Minibinder variants against a DUF985 domain-containing protein

The binder covered a patch of a bacterial DUF985 domain-containing protein made up of β-strands and loops. The strands offered aliphatic side chains among charged ones, and a loop toward the C-terminus added aromatic rings. All structures and effects described here were computed from a model of the complex, and none was measured.

Target sequence: MASDGRGNLQGMTAEQVIDALGLEYLDGEGCWIRLLWRTEHANAIYALLTPNDFSAMHRLVEDEAWTFVAGAAAEIVVLHNDGTHDVVHLGSDPSAGQVAHHRIPAHTWQGTVPLGEWTLVTCVLAPPFSGFELADAATDFSQWPDAESAIKRRMR

Starting sequence of the 81-residue binder: GFTAREIYDIAYELALELASNYGFSADDLRKVSMADFYDPDDDARYYFFSFSYSNDDRSLYIQFEIISRGDELRIRVRVRR

In the starting model, the binder's first strand ran past target Glu24, Ile33 and Leu35 and the loop residues Phe129, Phe132, Leu134 and Asp136. Its second and third strands met target Glu24, Arg38 and Phe129 to Gly131. Every mutation below was made in the binder, and each variant was compared with the baseline, the best design up to that point.

The first variant was p.Val32Ile, at a first-strand position with no lasting target contact. Introduced into the starting binder, it was a neutral change for predicted binding. Ile32 also stayed clear of the target, so its extra methylene presumably had nothing to act on.

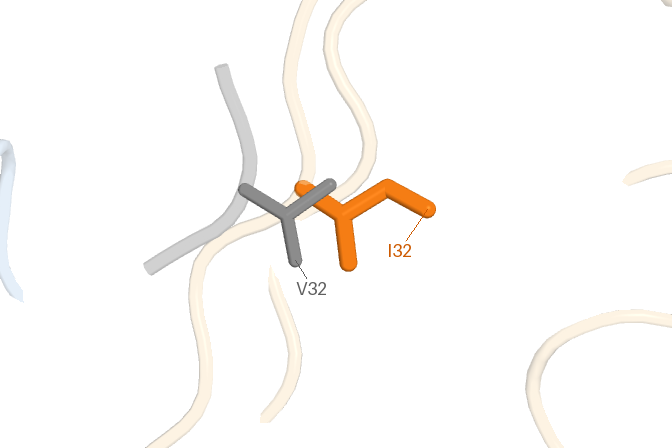
Close-up of p.Val32Ile, with the old side chain gray and the new one orange; target residues, blue in the close-ups, are too distant to appear here. Dashes in these pictures mark polar contacts in a single prediction; the text follows the consensus of the predictions, so the two can differ.

In p.Asp36Ser + p.Pro40Glu, the original Asp36 had grazed target Glu24, while Pro40 sat in a loop without a steady partner. Compared with the baseline, this binder showed a gain in predicted affinity and became the new baseline. Ser36 made no regular contact, and Glu40 formed a salt bridge with target Arg34. The new ion pair and the removal of an acid near Glu24 could both have helped, and their shares were not separated.

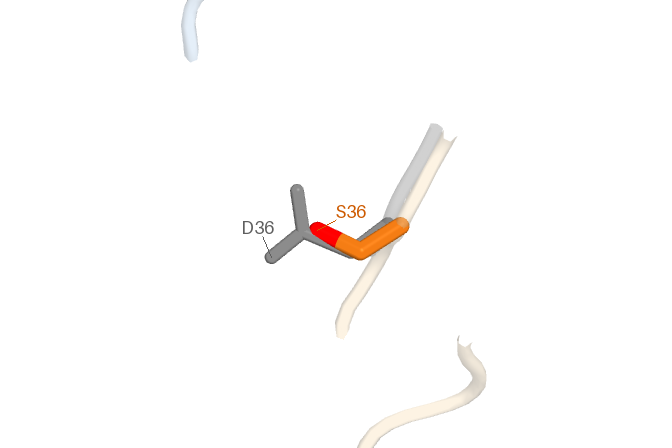
Close-up of p.Asp36Ser, with no target residue near enough to be drawn.

The mutation p.Glu65Met replaced a third-strand glutamate that formed a salt bridge with target Arg38. The modelled binding was likely on par with the baseline, and Glu65 was kept. Met65 only brushed Arg38, which suggested that the bridge was dispensable, at least with a long neutral side chain in its place.

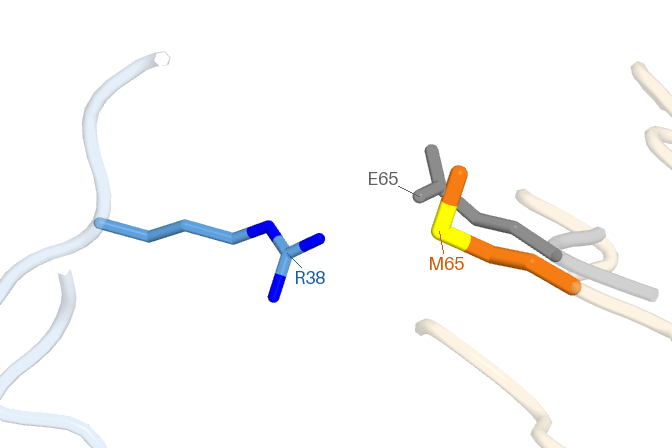
Close-up of p.Glu65Met with target Arg38.

The variant p.Lys31Arg + p.Ser33Met altered the first strand, where Lys31 hydrogen-bonded to the backbone of target Leu134 and Ser33 lay against target Phe132. Applied to the baseline, the pair was predicted to be detrimental to binding. The model no longer placed the binder reliably, so new contacts could not be read. Both replacements were bulkier, and either might have crowded the target loop.

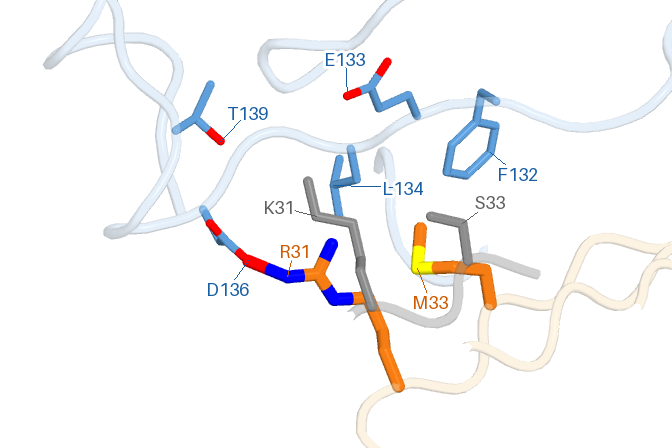
Close-up of p.Lys31Arg + p.Ser33Met with target Phe132, Glu133, Leu134, Asp136 and Thr139.

In p.Phe48Arg + p.Arg78Glu, the second-strand Phe48 had rested on target Phe129 and Ser130, and the fourth-strand Arg78 had skimmed Ser130. Together the mutations were a major setback for predicted binding, and the binder's position became uncertain. Trading an aromatic ring for a charge beside Phe129 was a plausible cause, though the charge reversal at position 78 could have contributed.

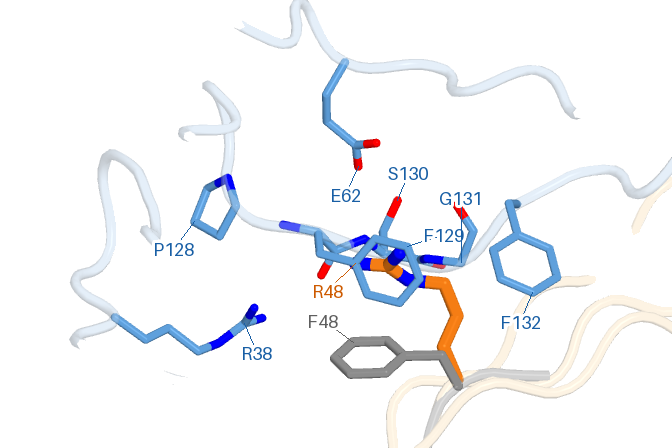
Close-up of p.Phe48Arg, with the variant laid onto the earlier design's pose, near target Arg38, Glu62 and Pro128 to Phe132.

Next came p.Phe51Tyr + p.Arg81Gln, in the second strand and at the C-terminus, where neither original residue held a target contact. Against the baseline, the variant showed essentially no change in computed affinity and was not adopted. Both new residues remained away from the interface. Binder Lys31 picked up a salt bridge with target Asp136, without evident benefit.

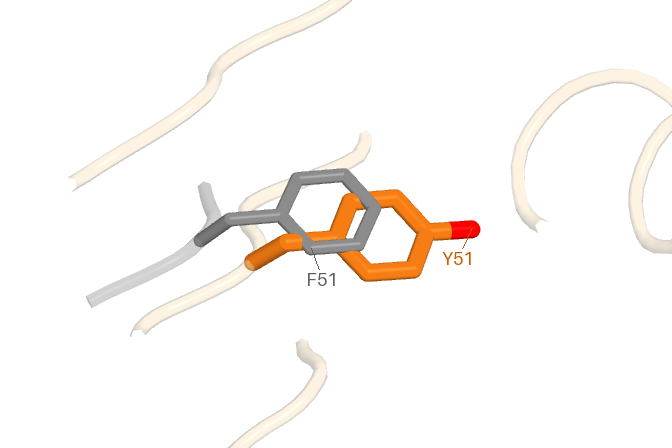
Close-up of p.Phe51Tyr, which has no target residue within drawing range.

The mutation p.Phe37Tyr added a hydroxyl to a first-strand ring that lay against target Leu35 and Arg38. This binder was predicted to be far looser than the baseline, and no dependable binding arrangement emerged. The ring probably occupied a snug, largely nonpolar site with neither room nor a hydrogen-bond partner for the hydroxyl.

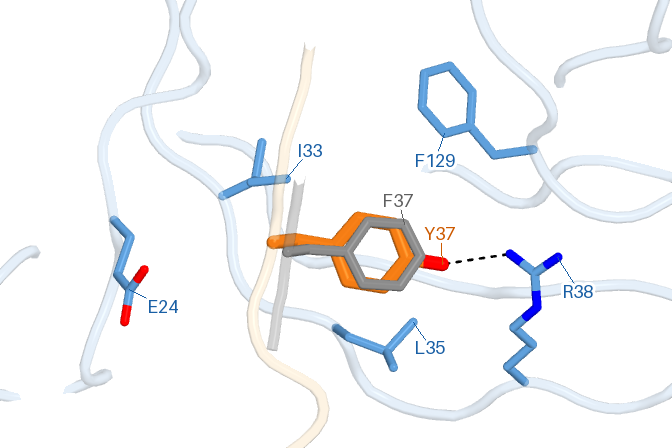
Close-up of p.Phe37Tyr among target Glu24, Ile33, Leu35, Arg38 and Phe129.

The variant p.Arg45His + p.Glu65Asp shortened two salt-bridging residues: Arg45 in the second strand, paired with target Glu24, and Glu65, paired with target Arg38. It was predicted to be highly detrimental to binding, and the model could not settle on a complex. Histidine is shorter than arginine and mostly uncharged. Since position 65 had tolerated methionine, losing Arg45 was the likelier cause, although aspartate, a poor strand former, might have done its own harm.

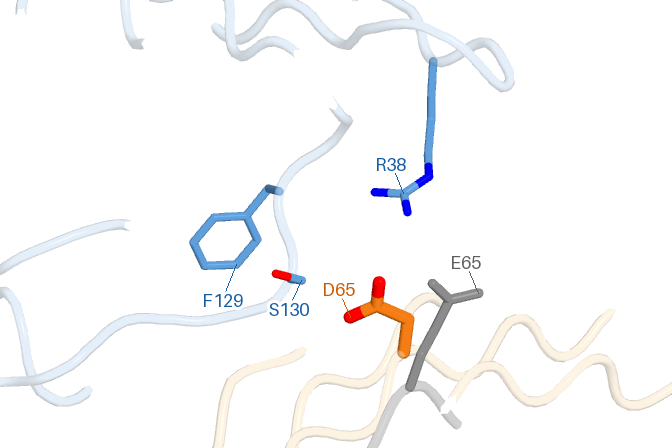
Close-up of p.Glu65Asp with target Arg38, Phe129 and Ser130.

In p.Lys31Glu + p.Phe37Tyr, the residues replaced were the lysine bonded to the backbone of target Leu134 and the ring beside target Leu35 and Arg38. The combination was a severe setback for modelled binding and gave no trustworthy placement. Tyr37 alone had been enough to do this, so the effect of Glu31 could not be judged.

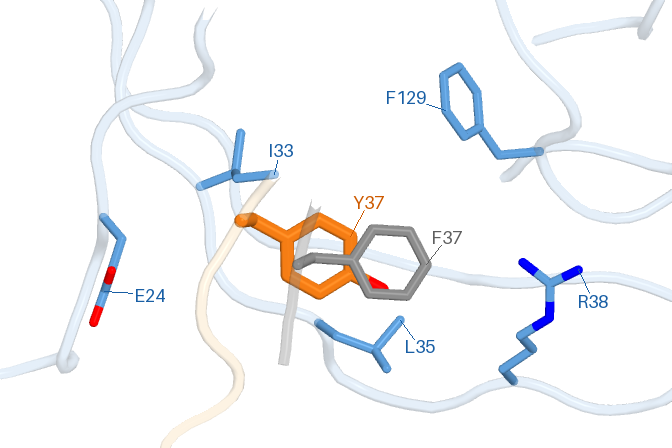
Close-up of p.Phe37Tyr in the double variant, with target Glu24, Ile33, Leu35, Arg38 and Phe129.

The mutation p.Tyr46Gln removed a second-strand ring that leaned on target Arg38. Relative to the baseline, the binder showed a large loss of predicted affinity, and its docking was unresolved. Glutamine may have lacked the reach and breadth to cover the arginine side chain.

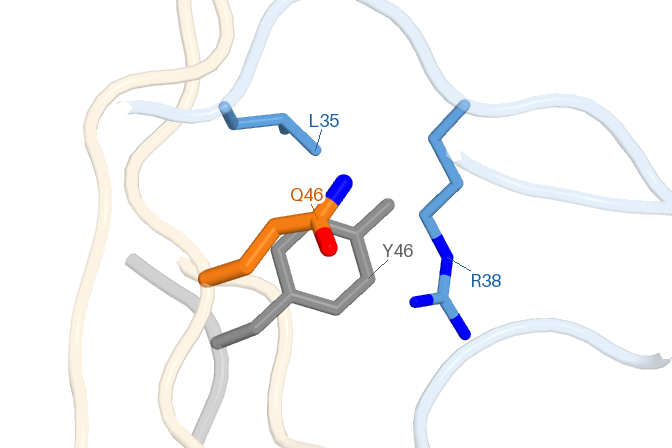
Close-up of p.Tyr46Gln with target Leu35 and Arg38.

The variant p.Arg45Leu + p.Arg78Lys replaced the salt-bridge partner of target Glu24 and the arginine at the edge of target Ser130. Its computed binding was much looser than the baseline's, with no credible complex to inspect. Lys78 preserved the charge of a marginal contact, whereas Leu45 could not pair with an acid. Suspicion again fell on position 45, though it was never mutated alone.

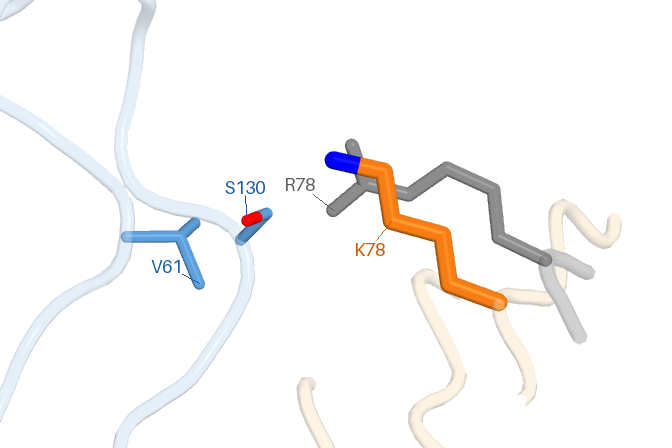
Close-up of p.Arg78Lys with target Val61 and Ser130.

With p.Phe37Asn, a small amide took the place of the ring next to target Leu35 and Arg38. The change was predicted to be strongly detrimental to binding and left the binder without a well-defined position. Asparagine would likely have underfilled the site while putting polar atoms against nonpolar surface.

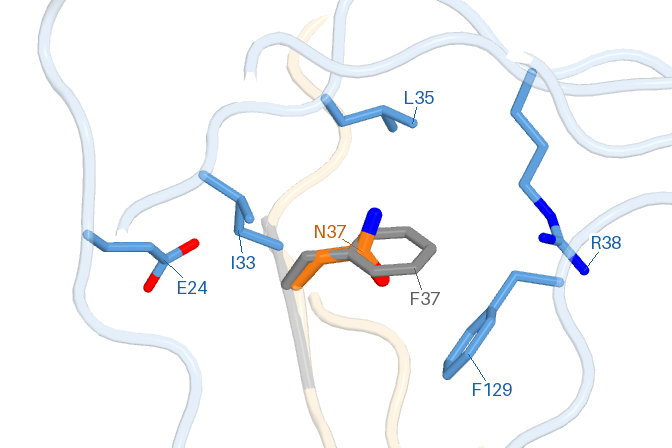
Close-up of p.Phe37Asn, with the variant laid onto the earlier design's pose, among target Glu24, Ile33, Leu35, Arg38 and Phe129.

In p.Ser25Thr + p.Lys31Leu, Ser25 had been a loop residue away from the target, and Lys31 had donated its hydrogen bond to the backbone of target Leu134. The pair was neutral for predicted binding, so the baseline stood. Thr25 found no partner, while Leu31 nestled against target Leu134 and Asp136, and binder Tyr61 met target Glu133. Binder Ala35 lost touch with target Phe132, and binder Tyr38 lost its backbone hydrogen bond to target Glu24. The gains and losses apparently cancelled.

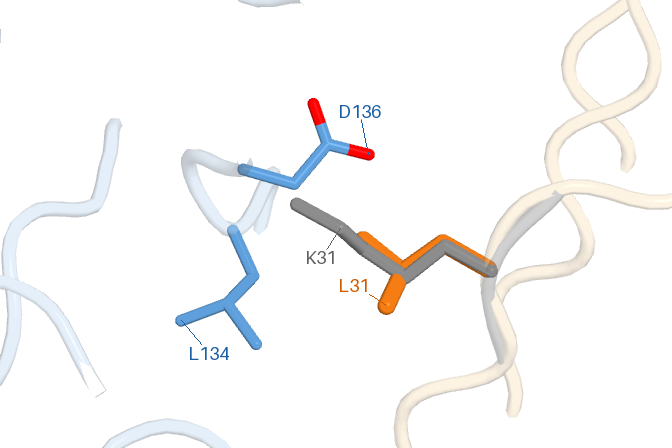
Close-up of p.Lys31Leu, with the old binder laid onto the new pose, beside target Leu134 and Asp136.

The mutation p.Asp39Ile changed a first-strand aspartate lying against target Leu35. The binder carrying it showed a steep loss of modelled affinity and could not be placed with confidence. The contacts did not explain this, since isoleucine would seem to suit a leucine neighbour. Its branched shape may have fitted poorly, or the aspartate may have supported the adjoining binder loop.

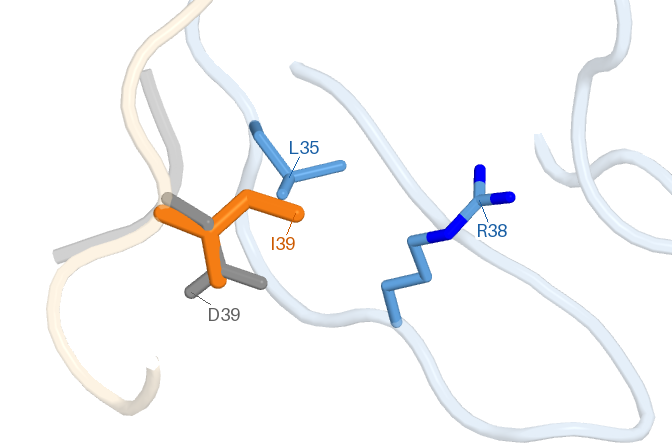
Close-up of p.Asp39Ile with target Leu35 and Arg38.

The variant p.Phe37Leu + p.Arg78Glu altered the ring against target Leu35 and Arg38 and the light contact with target Ser130. Binding was predicted to be far weaker than for the baseline, and the model gave no firm orientation. Leucine is nonpolar but lacks a flat ring, so a poor fit would agree with the other substitutions at position 37. A contribution from Glu78 could not be excluded.

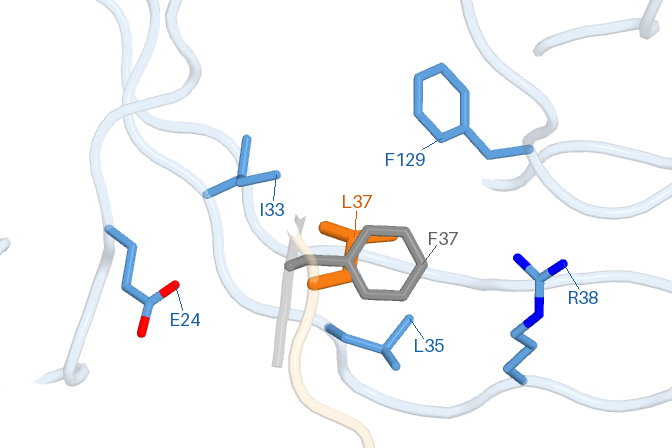
Close-up of p.Phe37Leu among target Glu24, Ile33, Leu35, Arg38 and Phe129.

In p.Val32Ile + p.Met34Lys, both in the first strand, Val32 had no steady contact and Met34 had just reached target Asp27 and Phe132. The pair was predicted to be beneficial for binding and was carried forward. Ile32 remained off the interface, and Lys34 kept the same faint contacts. Ile32 alone had been neutral in the starting binder, which pointed toward the lysine. Attraction to Asp27 was a possible reason, although no salt bridge appeared.

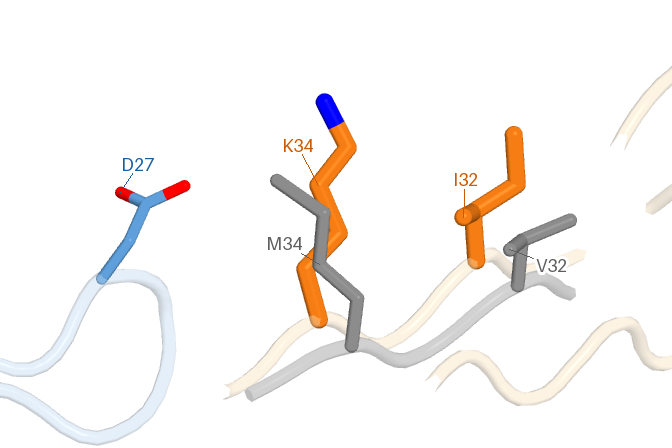
Close-up of p.Val32Ile + p.Met34Lys with target Asp27.

The mutation p.Tyr46Arg returned to the tyrosine resting on target Arg38. Introduced into the updated baseline, it improved predicted binding and was retained. Arg46 lay against Arg38 despite their like charges, and binder Phe37 gained contact with target Ile33. Guanidinium groups can stack, and nearby acids may have softened the repulsion. A long side chain with a broad, flat end would account for tyrosine and arginine both serving where glutamine did not.

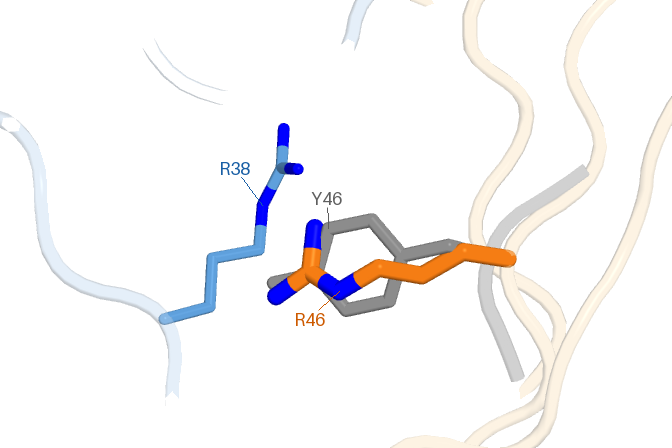
Close-up of p.Tyr46Arg with target Arg38.

The mutation p.Phe37Ala removed the ring that now touched target Ile33, Leu35 and Phe129. Compared with the baseline, the binder showed a large drop in predicted affinity, and its placement was unreliable. A methyl group probably left a gap where the ring had joined the target's strand residues to its aromatic loop.

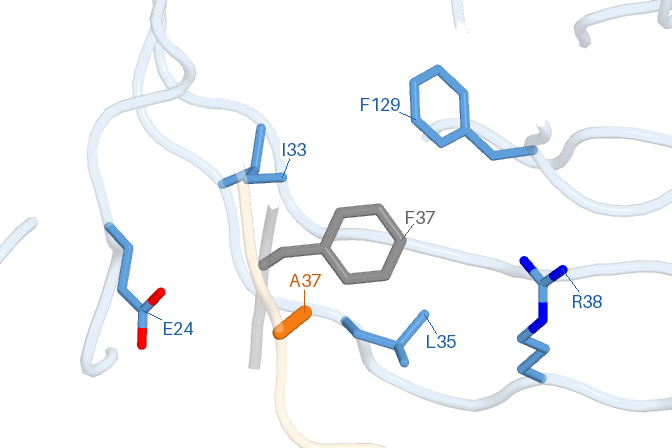
Close-up of p.Phe37Ala among target Glu24, Ile33, Leu35, Arg38 and Phe129.

The mutation p.Ser50Val replaced a second-strand serine that made only glancing contact with target Gly131 and Phe132. This binder was predicted to be much tighter than the baseline and replaced it. Val50 sat closely against both residues. Binder Phe48 also gained contact with target Gly131, Lys31 with target Asp136, and Arg80 with target Val61. Valine favors strands, and it probably filled a nonpolar space beside the glycine and the ring, seating the sheet more closely.

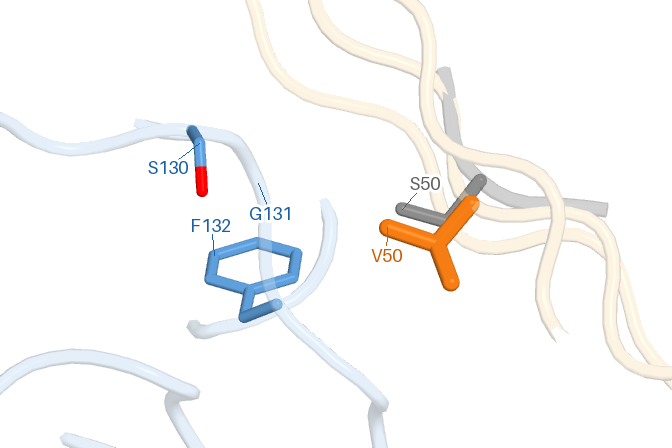
Close-up of p.Ser50Val with target Ser130, Gly131 and Phe132.

The best design overall carried p.Val32Ile + p.Met34Lys + p.Asp36Ser + p.Pro40Glu + p.Tyr46Arg + p.Ser50Val. It was predicted to bind far better than the starting design, with a confidently modelled interface.

Final sequence: GFTAREIYDIAYELALELASNYGFSADDLRKISKASFYDEDDDARRYFFVFSYSNDDRSLYIQFEIISRGDELRIRVRVRR

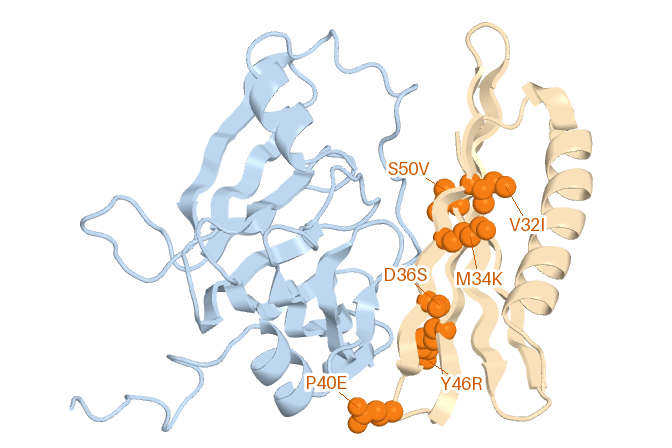
The whole final complex, with the target pale blue, the binder pale orange and the side chains that differ from the start as orange spheres.

Taken together, the predictions favored a closely fitted nonpolar core. Binder position 37 needed phenylalanine against target Ile33, Leu35 and Phe129, and position 50 did much better with valine than serine against target Gly131 and Phe132. Binder Phe48 and the small Ser33 and Ala35 completed the cover of that loop, though none was tested alone. In the final model, binder Gln63 also hydrogen-bonded to target Ser130.

Around this core, the predictions favored Arg45 facing target Glu24, a long, flat-ended side chain at position 46 on target Arg38, and aspartate at position 39 beside target Leu35. Glu40 near target Arg34, Ser36 and Lys34 all arrived in favorable pairs. Positions 31 and 65 were more permissive, accepting leucine and methionine respectively, although Lys31 ended up bonded to target Glu133, Leu134 and Thr139. The changes to avoid, according to the predictions, were smaller or more polar residues at position 37, isoleucine at 39 and glutamine at 46. On evidence from paired mutations only, they also argued against giving up Arg45, putting a charge at position 48, or enlarging positions 31 and 33 together.